Side-chain swaps in a minibinder directed at a HicB-like antitoxin

The target was a HicB-like antitoxin domain-containing protein from the Terrabacteria group, possibly represented here by a single domain. The site comprised a helical face, neighboring strands and their connecting loops.

Target sequence: MQKITSNLPLSYYMELKYQIILIPDPSGGYVATIEELPGCLSQGDSIEEALDNIAEAKELWLECTYENKQEIELPRTSGNFERYIIRYI

Starting binder, 65 residues: SAIYRLYAMDGGDGEFMLKLTIRFAKKAKNKRKLIREWIKVFEEGLGIEVSEEEKEELIEYVLSQ

Predicted starting complex, target first:
């Protein structure tokens, strides 16, 4: 079971640590995504900008999903892990 | 059309995801690239196939919102 049904507050999900996937764009910059949160995407001209933008995107994603009473998948990673990884496609 | 199919999907998952993408696109610097990446996630996550023609329709729809 990869998801939970919960009456936990939004703040519980806001504090969860999800690993960020950065995908370099051939035209420059990065797309950032979070695999557990489908459709949670951002972009930036640099790694730092993409990371800043995905943090904001995560908040919006969680708020909208929570308000719509949809299930929120917990982070698949546990223990120590890199905040982000770079994935080449 | 791909837009109609998204609105008609069971449980409203397609409609919700489309509305979420519209919100994200408003903040994006390169909106078309972001929407294309979203479409890839959408195809995989919802199990639909979106033709290149339908991708342009979706992009134009999102940009018009």
């Amino acid at each position: 079971m990869q998801k939970i049904t919960s009456n936990l507050p939004l703040s519980y999900y806001m504090e969860l640590k999800y690993q960020i996937i950065l995908i370099p764009d051939p035209s420059g910059g990065y797309v950032a995504t979070i695999e557990e949160l489908p459709g949670c995407l951002s972009q930036g001209d640099s790694i730092e900008e993409a990371l800043d933008n995905i943090a904001e995107a995560k908040e919006l994603w969680l708020e909208c999903t929570y308000e719509n009473k949809q299930e929120i998948e917990l982070p698949r990673t546990s223990g120590n892990f890199e905040r982000y990884i770079i994935r080449y496609i | 059309s791909a837009i109609y199919r998204l609105y008609a999907m069971d449980g409203g998952d397609g409609e919700f995801m489309l509305k979420l993408t519209i919100r994200f696109a408003k903040k994006a610097k390169n909106k078309r690239k972001l929407i294309r990446e979203w479409i890839k996630v959408f195809e995989e996550g919802l199990g639909i196939e979106v033709s290149e023609e339908e991708k342009e329709e979706l992009i134009e729809y999102v940009l018009s919102q």

All structures and outcomes were computed predictions, and none came from a laboratory measurement. Each step was made on the best design so far, the incumbent.

The first step combined three binder swaps: phenylalanine 24 to isoleucine in helix 2, and leucine 34 to glutamate and tryptophan 38 to tyrosine in helix 3. The starting design had no reliable pose from which to assign contacts. Together, the swaps shifted predicted binding favorably and were kept. Ile24 rested on target Ala57, Glu34 hydrogen-bonded to target Ser42 and Gln43, and Tyr38 hydrogen-bonded to the backbone of target Gly39 and Leu41. These polar contacts may have helped fix the pose, but this step could credit no single swap.

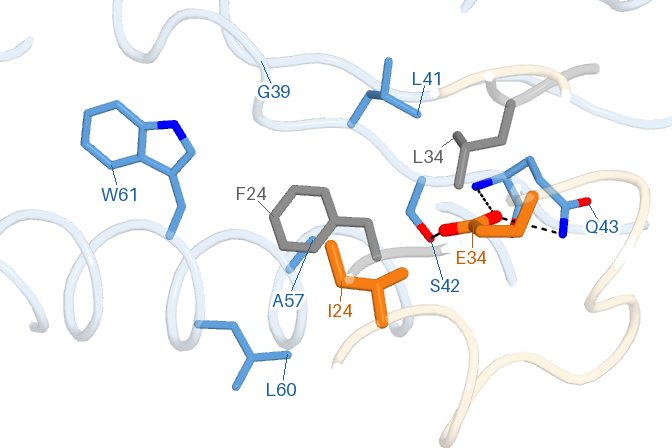
Phenylalanine 24 to isoleucine and leucine 34 to glutamate near target Ser42, Gln43 and Ala57, with old side chains gray, new ones orange and target residues blue. The close-ups each come from a single predicted structure, whose polar contacts are dashed; the discussion ignores those that don't recur across predictions.

Next, binder glutamate 37 was changed to valine. In helix 3, the glutamate had touched target Val31 and lain near the like-charged target Asp25. Once the swap was made, the modelled interaction was strengthened, and the variant became the incumbent. Val37 contacted target Val31, Leu41 and Gln43, probably replacing repulsion with nonpolar packing. Salt bridges also shifted, including a new one from binder Lys33 to target Asp45.

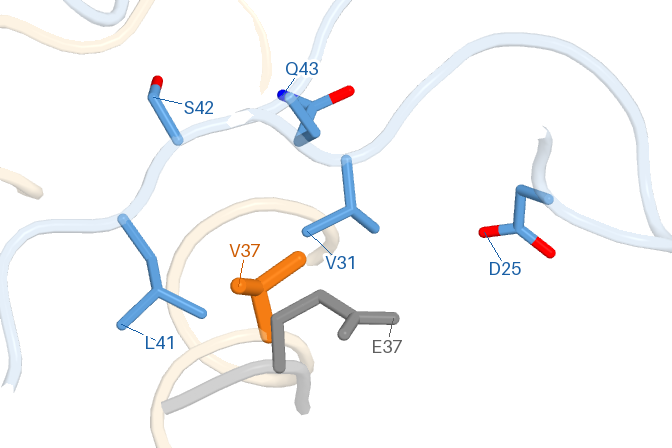
Glutamate 37 to valine, with target Asp25, Val31, Leu41 and Gln43.

The swap of binder valine 41 to isoleucine enlarged a helix 3 residue that lay against target Leu41. It disfavored predicted binding and was dropped. Ile41 retained that contact and also reached target Gly39, so the contacts did not explain the decline.

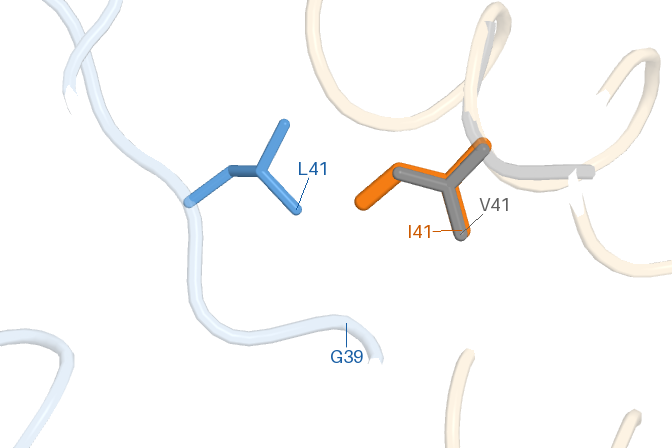
Valine 41 to isoleucine, with target Gly39 and Leu41.

Binder lysine 33 was then changed to glutamate. From helix 3, the lysine had leaned on target Gln43 and formed the salt bridge with target Asp45. With this variant, the binder was predicted to bind far more loosely, and the lysine stayed. No dependable pose remained, plausibly because an attraction to Asp45 had become a repulsion.

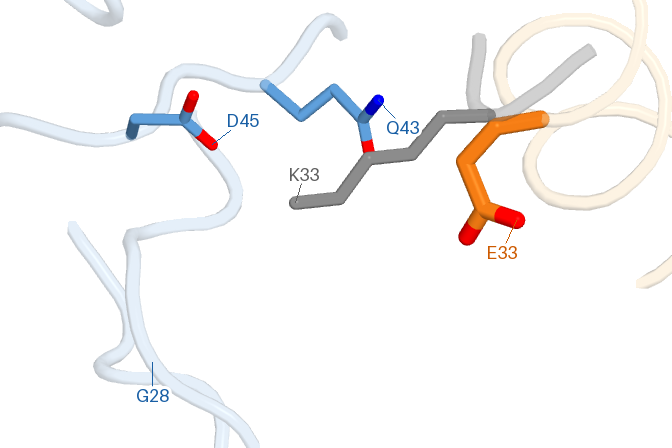
Lysine 33 to glutamate, with target Gly28, Gln43 and Asp45.

In helix 2, binder phenylalanine 16, which touched target Cys64, was changed to isoleucine. Set against the incumbent, the variant was a weaker predicted binder and was discarded. Ile16 met target Asn68 instead, and binder Arg23 switched its salt bridge from target Glu67 to Glu63. The flat ring may have covered this part of the target helix better than a branched side chain.

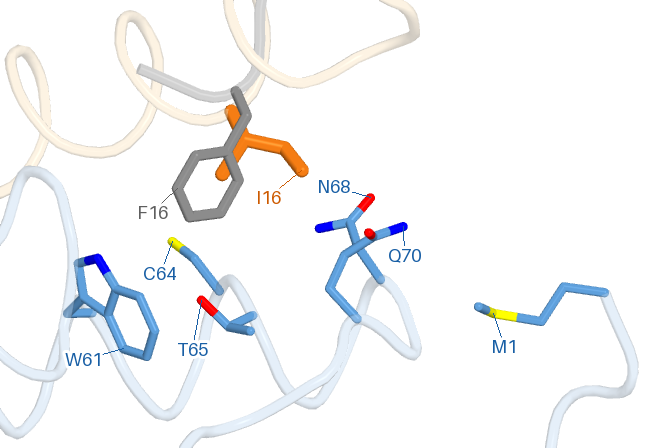
Phenylalanine 16 to isoleucine, with target Trp61, Cys64, Thr65 and Asn68.

The swap of binder alanine 28 to methionine concerned a loop residue without a persistent target contact. Placed in the incumbent, it shifted computed binding favorably and was carried forward. Met28 reached target Asn53, suggesting that the long, flexible side chain spanned a gap that alanine could not. Binder Leu20 also moved from target Leu60 toward Cys64, and the Arg23 bridge to target Glu67 disappeared.

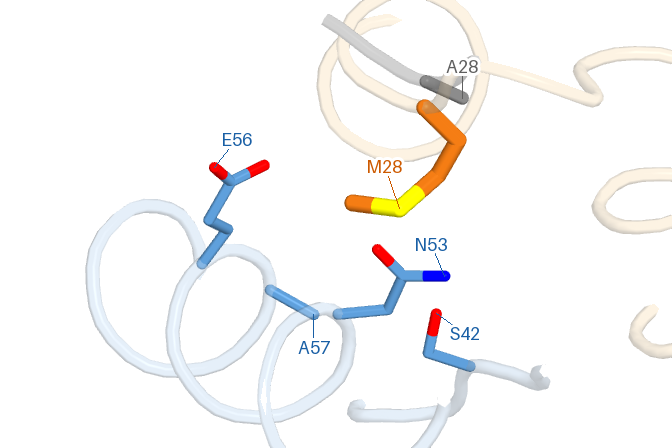
Alanine 28 to methionine, with target Asn53, Glu56 and Ala57.

Three binder swaps followed together: methionine 17 to histidine, glutamate 34 to tyrosine and tyrosine 38 to phenylalanine. Met17, in helix 2, had touched target Gly39; Glu34 had hydrogen-bonded to target Ser42 and Gln43, and Tyr38 to the Gly39 backbone. Once they were made, the predicted interaction was undermined, and none was kept. His17 made no lasting contact, while Tyr34 and Phe38 lay against target Leu41 without those hydrogen bonds. Any of these losses could have been responsible.

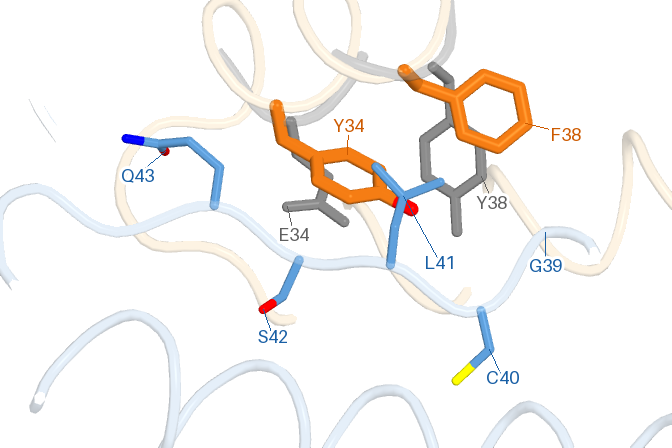
Glutamate 34 to tyrosine and tyrosine 38 to phenylalanine, with target Gly39, Leu41, Ser42 and Gln43.

Binder leucine 20, nestled from helix 2 against target Trp61 and Cys64, was changed to phenylalanine. The swap disfavored modelled binding and was set aside. Phe20 touched target Leu60 and Trp61 but not Cys64, and binder Phe16 lost its contact with target Asn68. The larger, rigid ring perhaps altered how the helices fitted together.

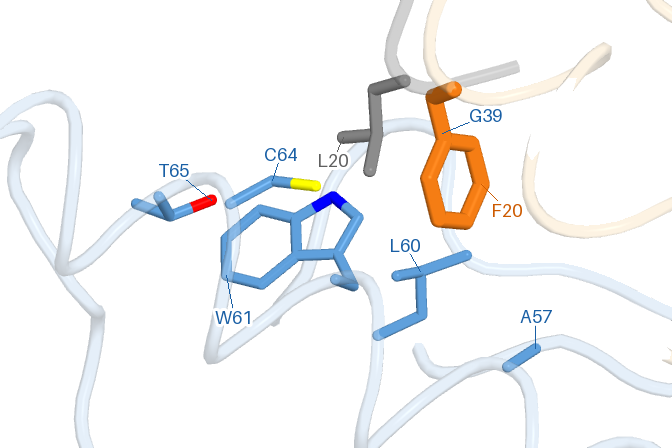
Leucine 20 to phenylalanine, with target Leu60, Trp61 and Cys64.

Binder tyrosine 38 was next changed to leucine. The tyrosine had covered target Gly39 and Leu41 and hydrogen-bonded to the Gly39 backbone. The resulting binder was expected to hold the target more loosely, so tyrosine remained. Leu38 only grazed Leu41, and binder Glu34 lost its hydrogen bond to target Gln43. Leucine probably lacked the reach and breadth needed here.

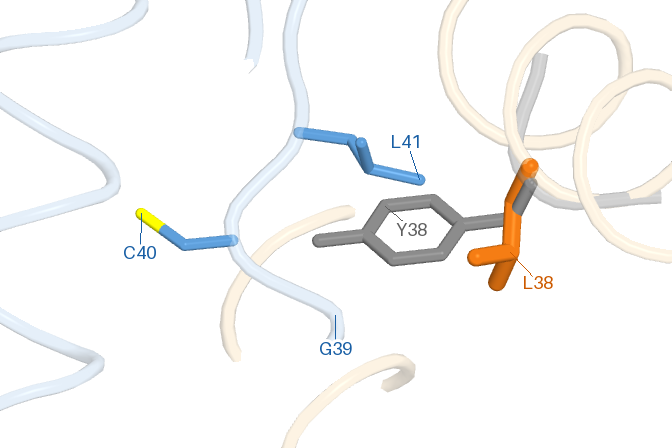
Tyrosine 38 to leucine, with target Gly39, Cys40 and Leu41.

The swap of binder tyrosine 38 to tryptophan replaced the same contacts with target Gly39 and Leu41, this time restoring the starting residue. The variant was a roughly equivalent predicted binder, and the incumbent stood. Trp38 lay against Leu41 without the backbone hydrogen bond. Taken with the leucine result, this suggested that a large aromatic surface mattered more than that bond.

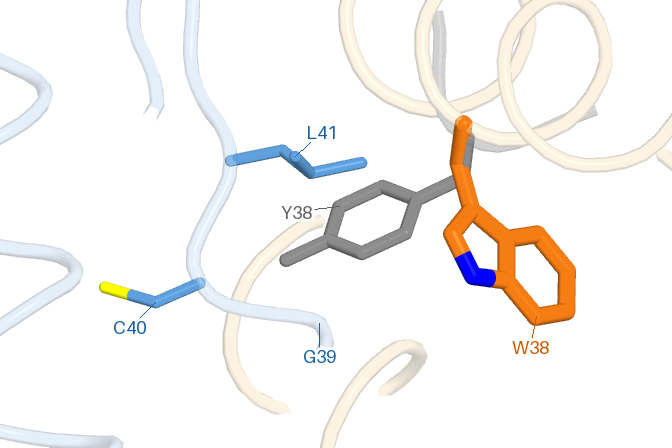
Tyrosine 38 to tryptophan, with target Gly39, Cys40 and Leu41.

Binder glutamate 34 to leucine was another reversion, at the residue that hydrogen-bonded to target Ser42 and Gln43. In the incumbent, it shifted predicted binding unfavorably and was not retained. Leu34 still touched Ser42 but could not form side-chain hydrogen bonds, and binder Val37 and Val41 lost contact with target Gln43 and Leu41, respectively. The glutamate thus appeared to help seat helix 3 along the strand.

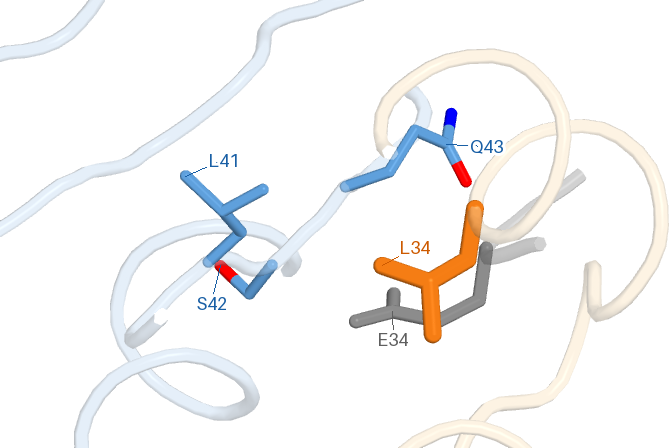
Glutamate 34 to leucine, with target Leu41, Ser42 and Gln43.

Binder lysine 33, still touching target Gln43 and paired with target Asp45, was changed to histidine. Once this swap was made, the computed interaction was severely undermined, and it was rejected. As with glutamate, no reliable pose emerged. Histidine is shorter than lysine and mostly uncharged, which suggested that the position needed a long, positive side chain and not merely the absence of repulsion.

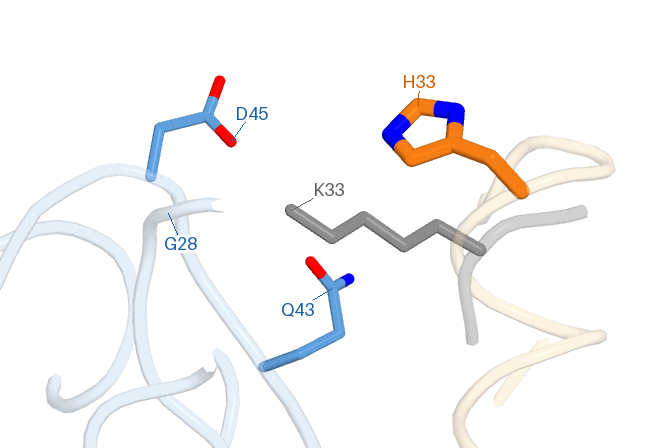
Lysine 33 to histidine, overlaid on the incumbent's pose, with target Gly28, Gln43 and Asp45.

Binder valine 41, whose partner was still target Leu41, was changed to tryptophan. This swap favored predicted binding and entered the incumbent. Trp41 spread across target Pro38, Gly39 and Leu41. Because isoleucine had also reached Gly39 yet fared worse, the benefit probably came from the broad ring extending to Pro38; proline often packs well against aromatic rings.

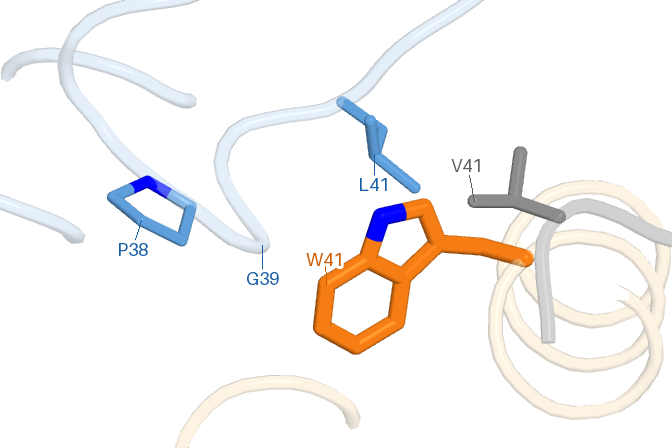
Valine 41 to tryptophan, with target Pro38, Gly39 and Leu41.

Binder methionine 9, a loop residue with no regular target contact, was changed to leucine. The variant was predicted to bind about as before and was not adopted. Leu9 also stayed clear of the target, consistent with a conservative change outside the interface.

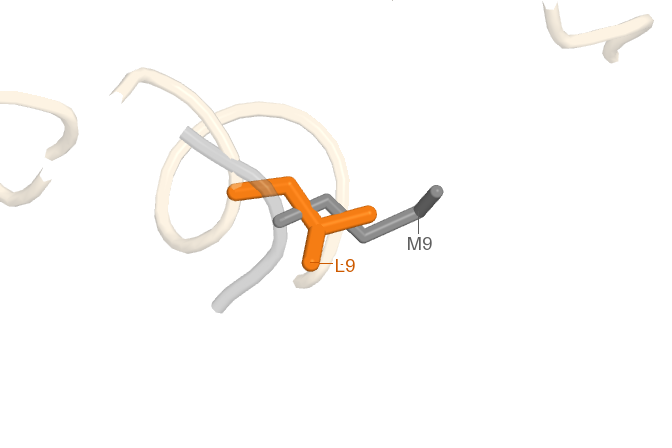
Methionine 9 to leucine, with no target residue near enough to draw.

In another binder loop, serine 51, which likewise lacked a stable target contact, was changed to threonine. Set against the incumbent, the variant was a comparable binder in the model, and serine was retained. Thr51 gained no partner, so its extra methyl group presumably had little to act on.

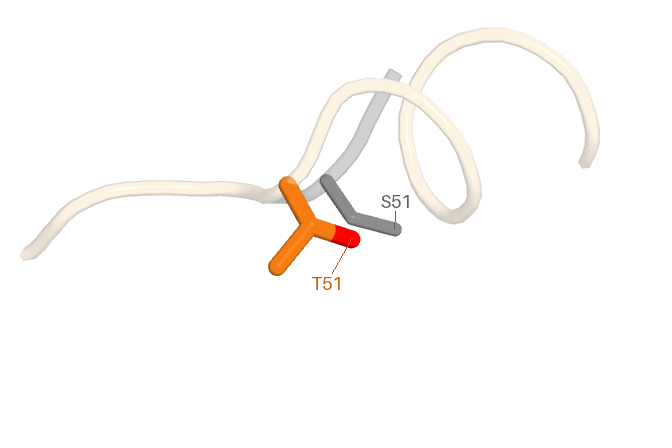
Serine 51 to threonine, with no target residue near enough to draw.

The swap of binder lysine 27 to isoleucine altered a helix 2 residue resting on target Leu60. It left predicted binding about where it was and was not carried forward. Ile27 touched target Glu56 as well as Leu60. The lysine had probably been contributing through its hydrocarbon stem, a role isoleucine could share.

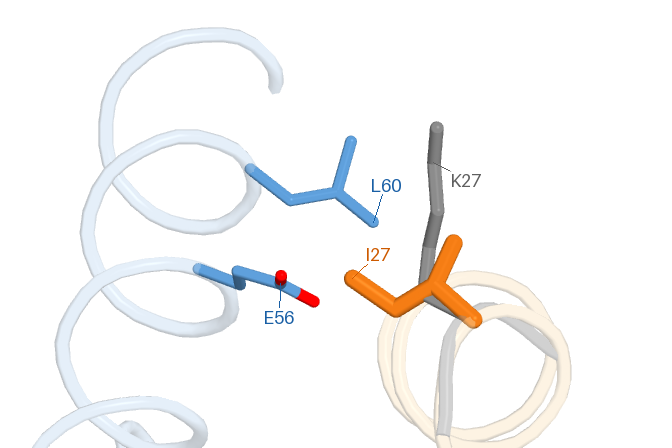
Lysine 27 to isoleucine, with target Glu56 and Leu60.

Binder asparagine 30, a loop residue that only brushed target Gln43, was changed to aspartate. The modelled interaction was essentially preserved, and the incumbent was unchanged. Asp30 made the same glancing contact, apparently too marginal for the added charge to matter.

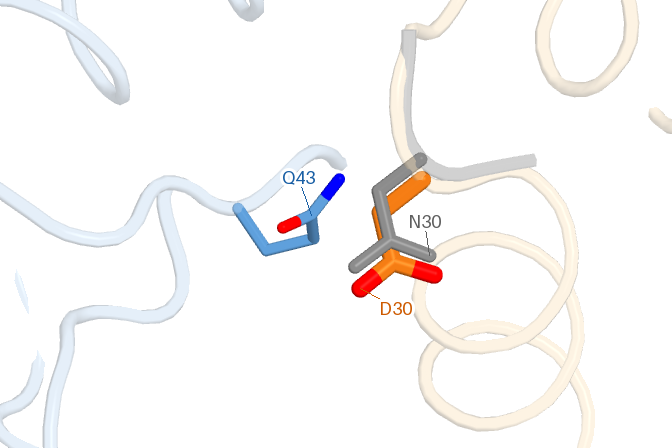
Asparagine 30 to aspartate, with target Gln43.

Binder aspartate 13, in helix 2 and without a sustained target contact, was changed to isoleucine. The swap favored predicted binding and was kept. Ile13 had no steady partner either, but binder Leu20 and Arg23 now met target Leu60, and binder Lys33 hydrogen-bonded to the backbone of target Gly28, while some other contacts lapsed. The effect was presumably indirect, perhaps through the seating of helix 2 or less negative charge facing an acidic target.

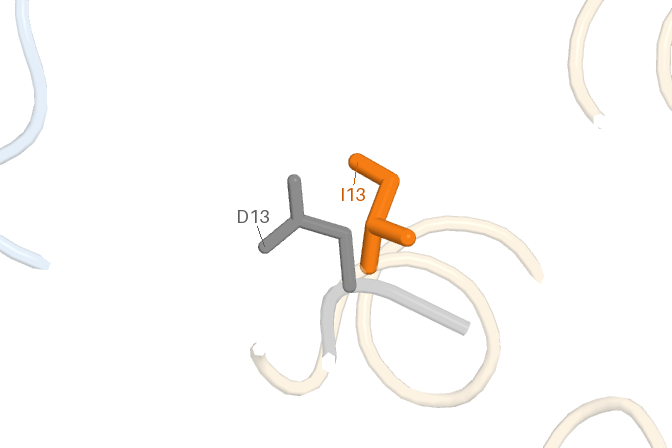
Aspartate 13 to isoleucine, with no target residue near enough to draw.

This variant was the best overall, with a confidently modelled interface and far better predicted binding than the start. It carried the new residues Ile13, Ile24, Met28, Glu34, Val37, Tyr38 and Trp41.

Final binder: SAIYRLYAMDGGIGEFMLKLTIRIAKKMKNKRKEIRVYIKWFEEGLGIEVSEEEKEELIEYVLSQ

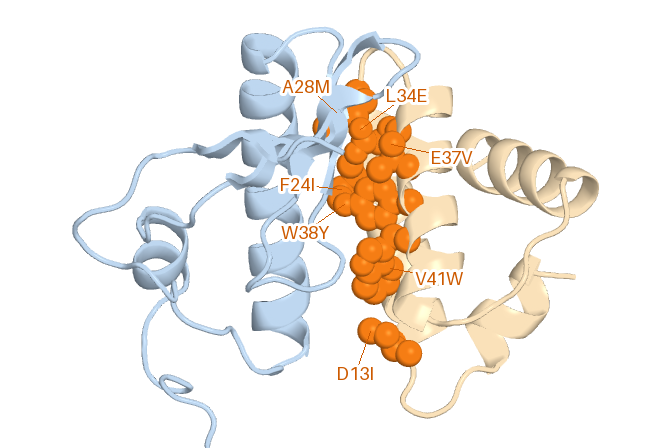
The final complex, with the target pale blue, the binder pale orange and side chains differing from the start as orange spheres.

For this target, the predictions favored a binder that engaged the site with two helices. On helix 3, they favored Lys33 opposite target Asp45, hydrogen-bonding Glu34 at target Ser42 and Gln43, nonpolar Val37 at target Val31, tyrosine or tryptophan at 38 against target Leu41, and Trp41 over target Pro38. On helix 2, the preferred design set Phe16, Leu20 and Ile24 along the target helix from Ala57 to Thr65, with Met17 at target Gly39 and Arg23 paired with target Glu63. Met28 extended the interface to target Asn53, and Ile13 appeared to help indirectly. Binder positions 9, 27, 30 and 51 tolerated the swaps tried. The predictions argued most strongly against replacing Lys33, and also against an acidic residue at binder position 37, leucine at 34 or 38, isoleucine at 16 or 41, and phenylalanine at 20.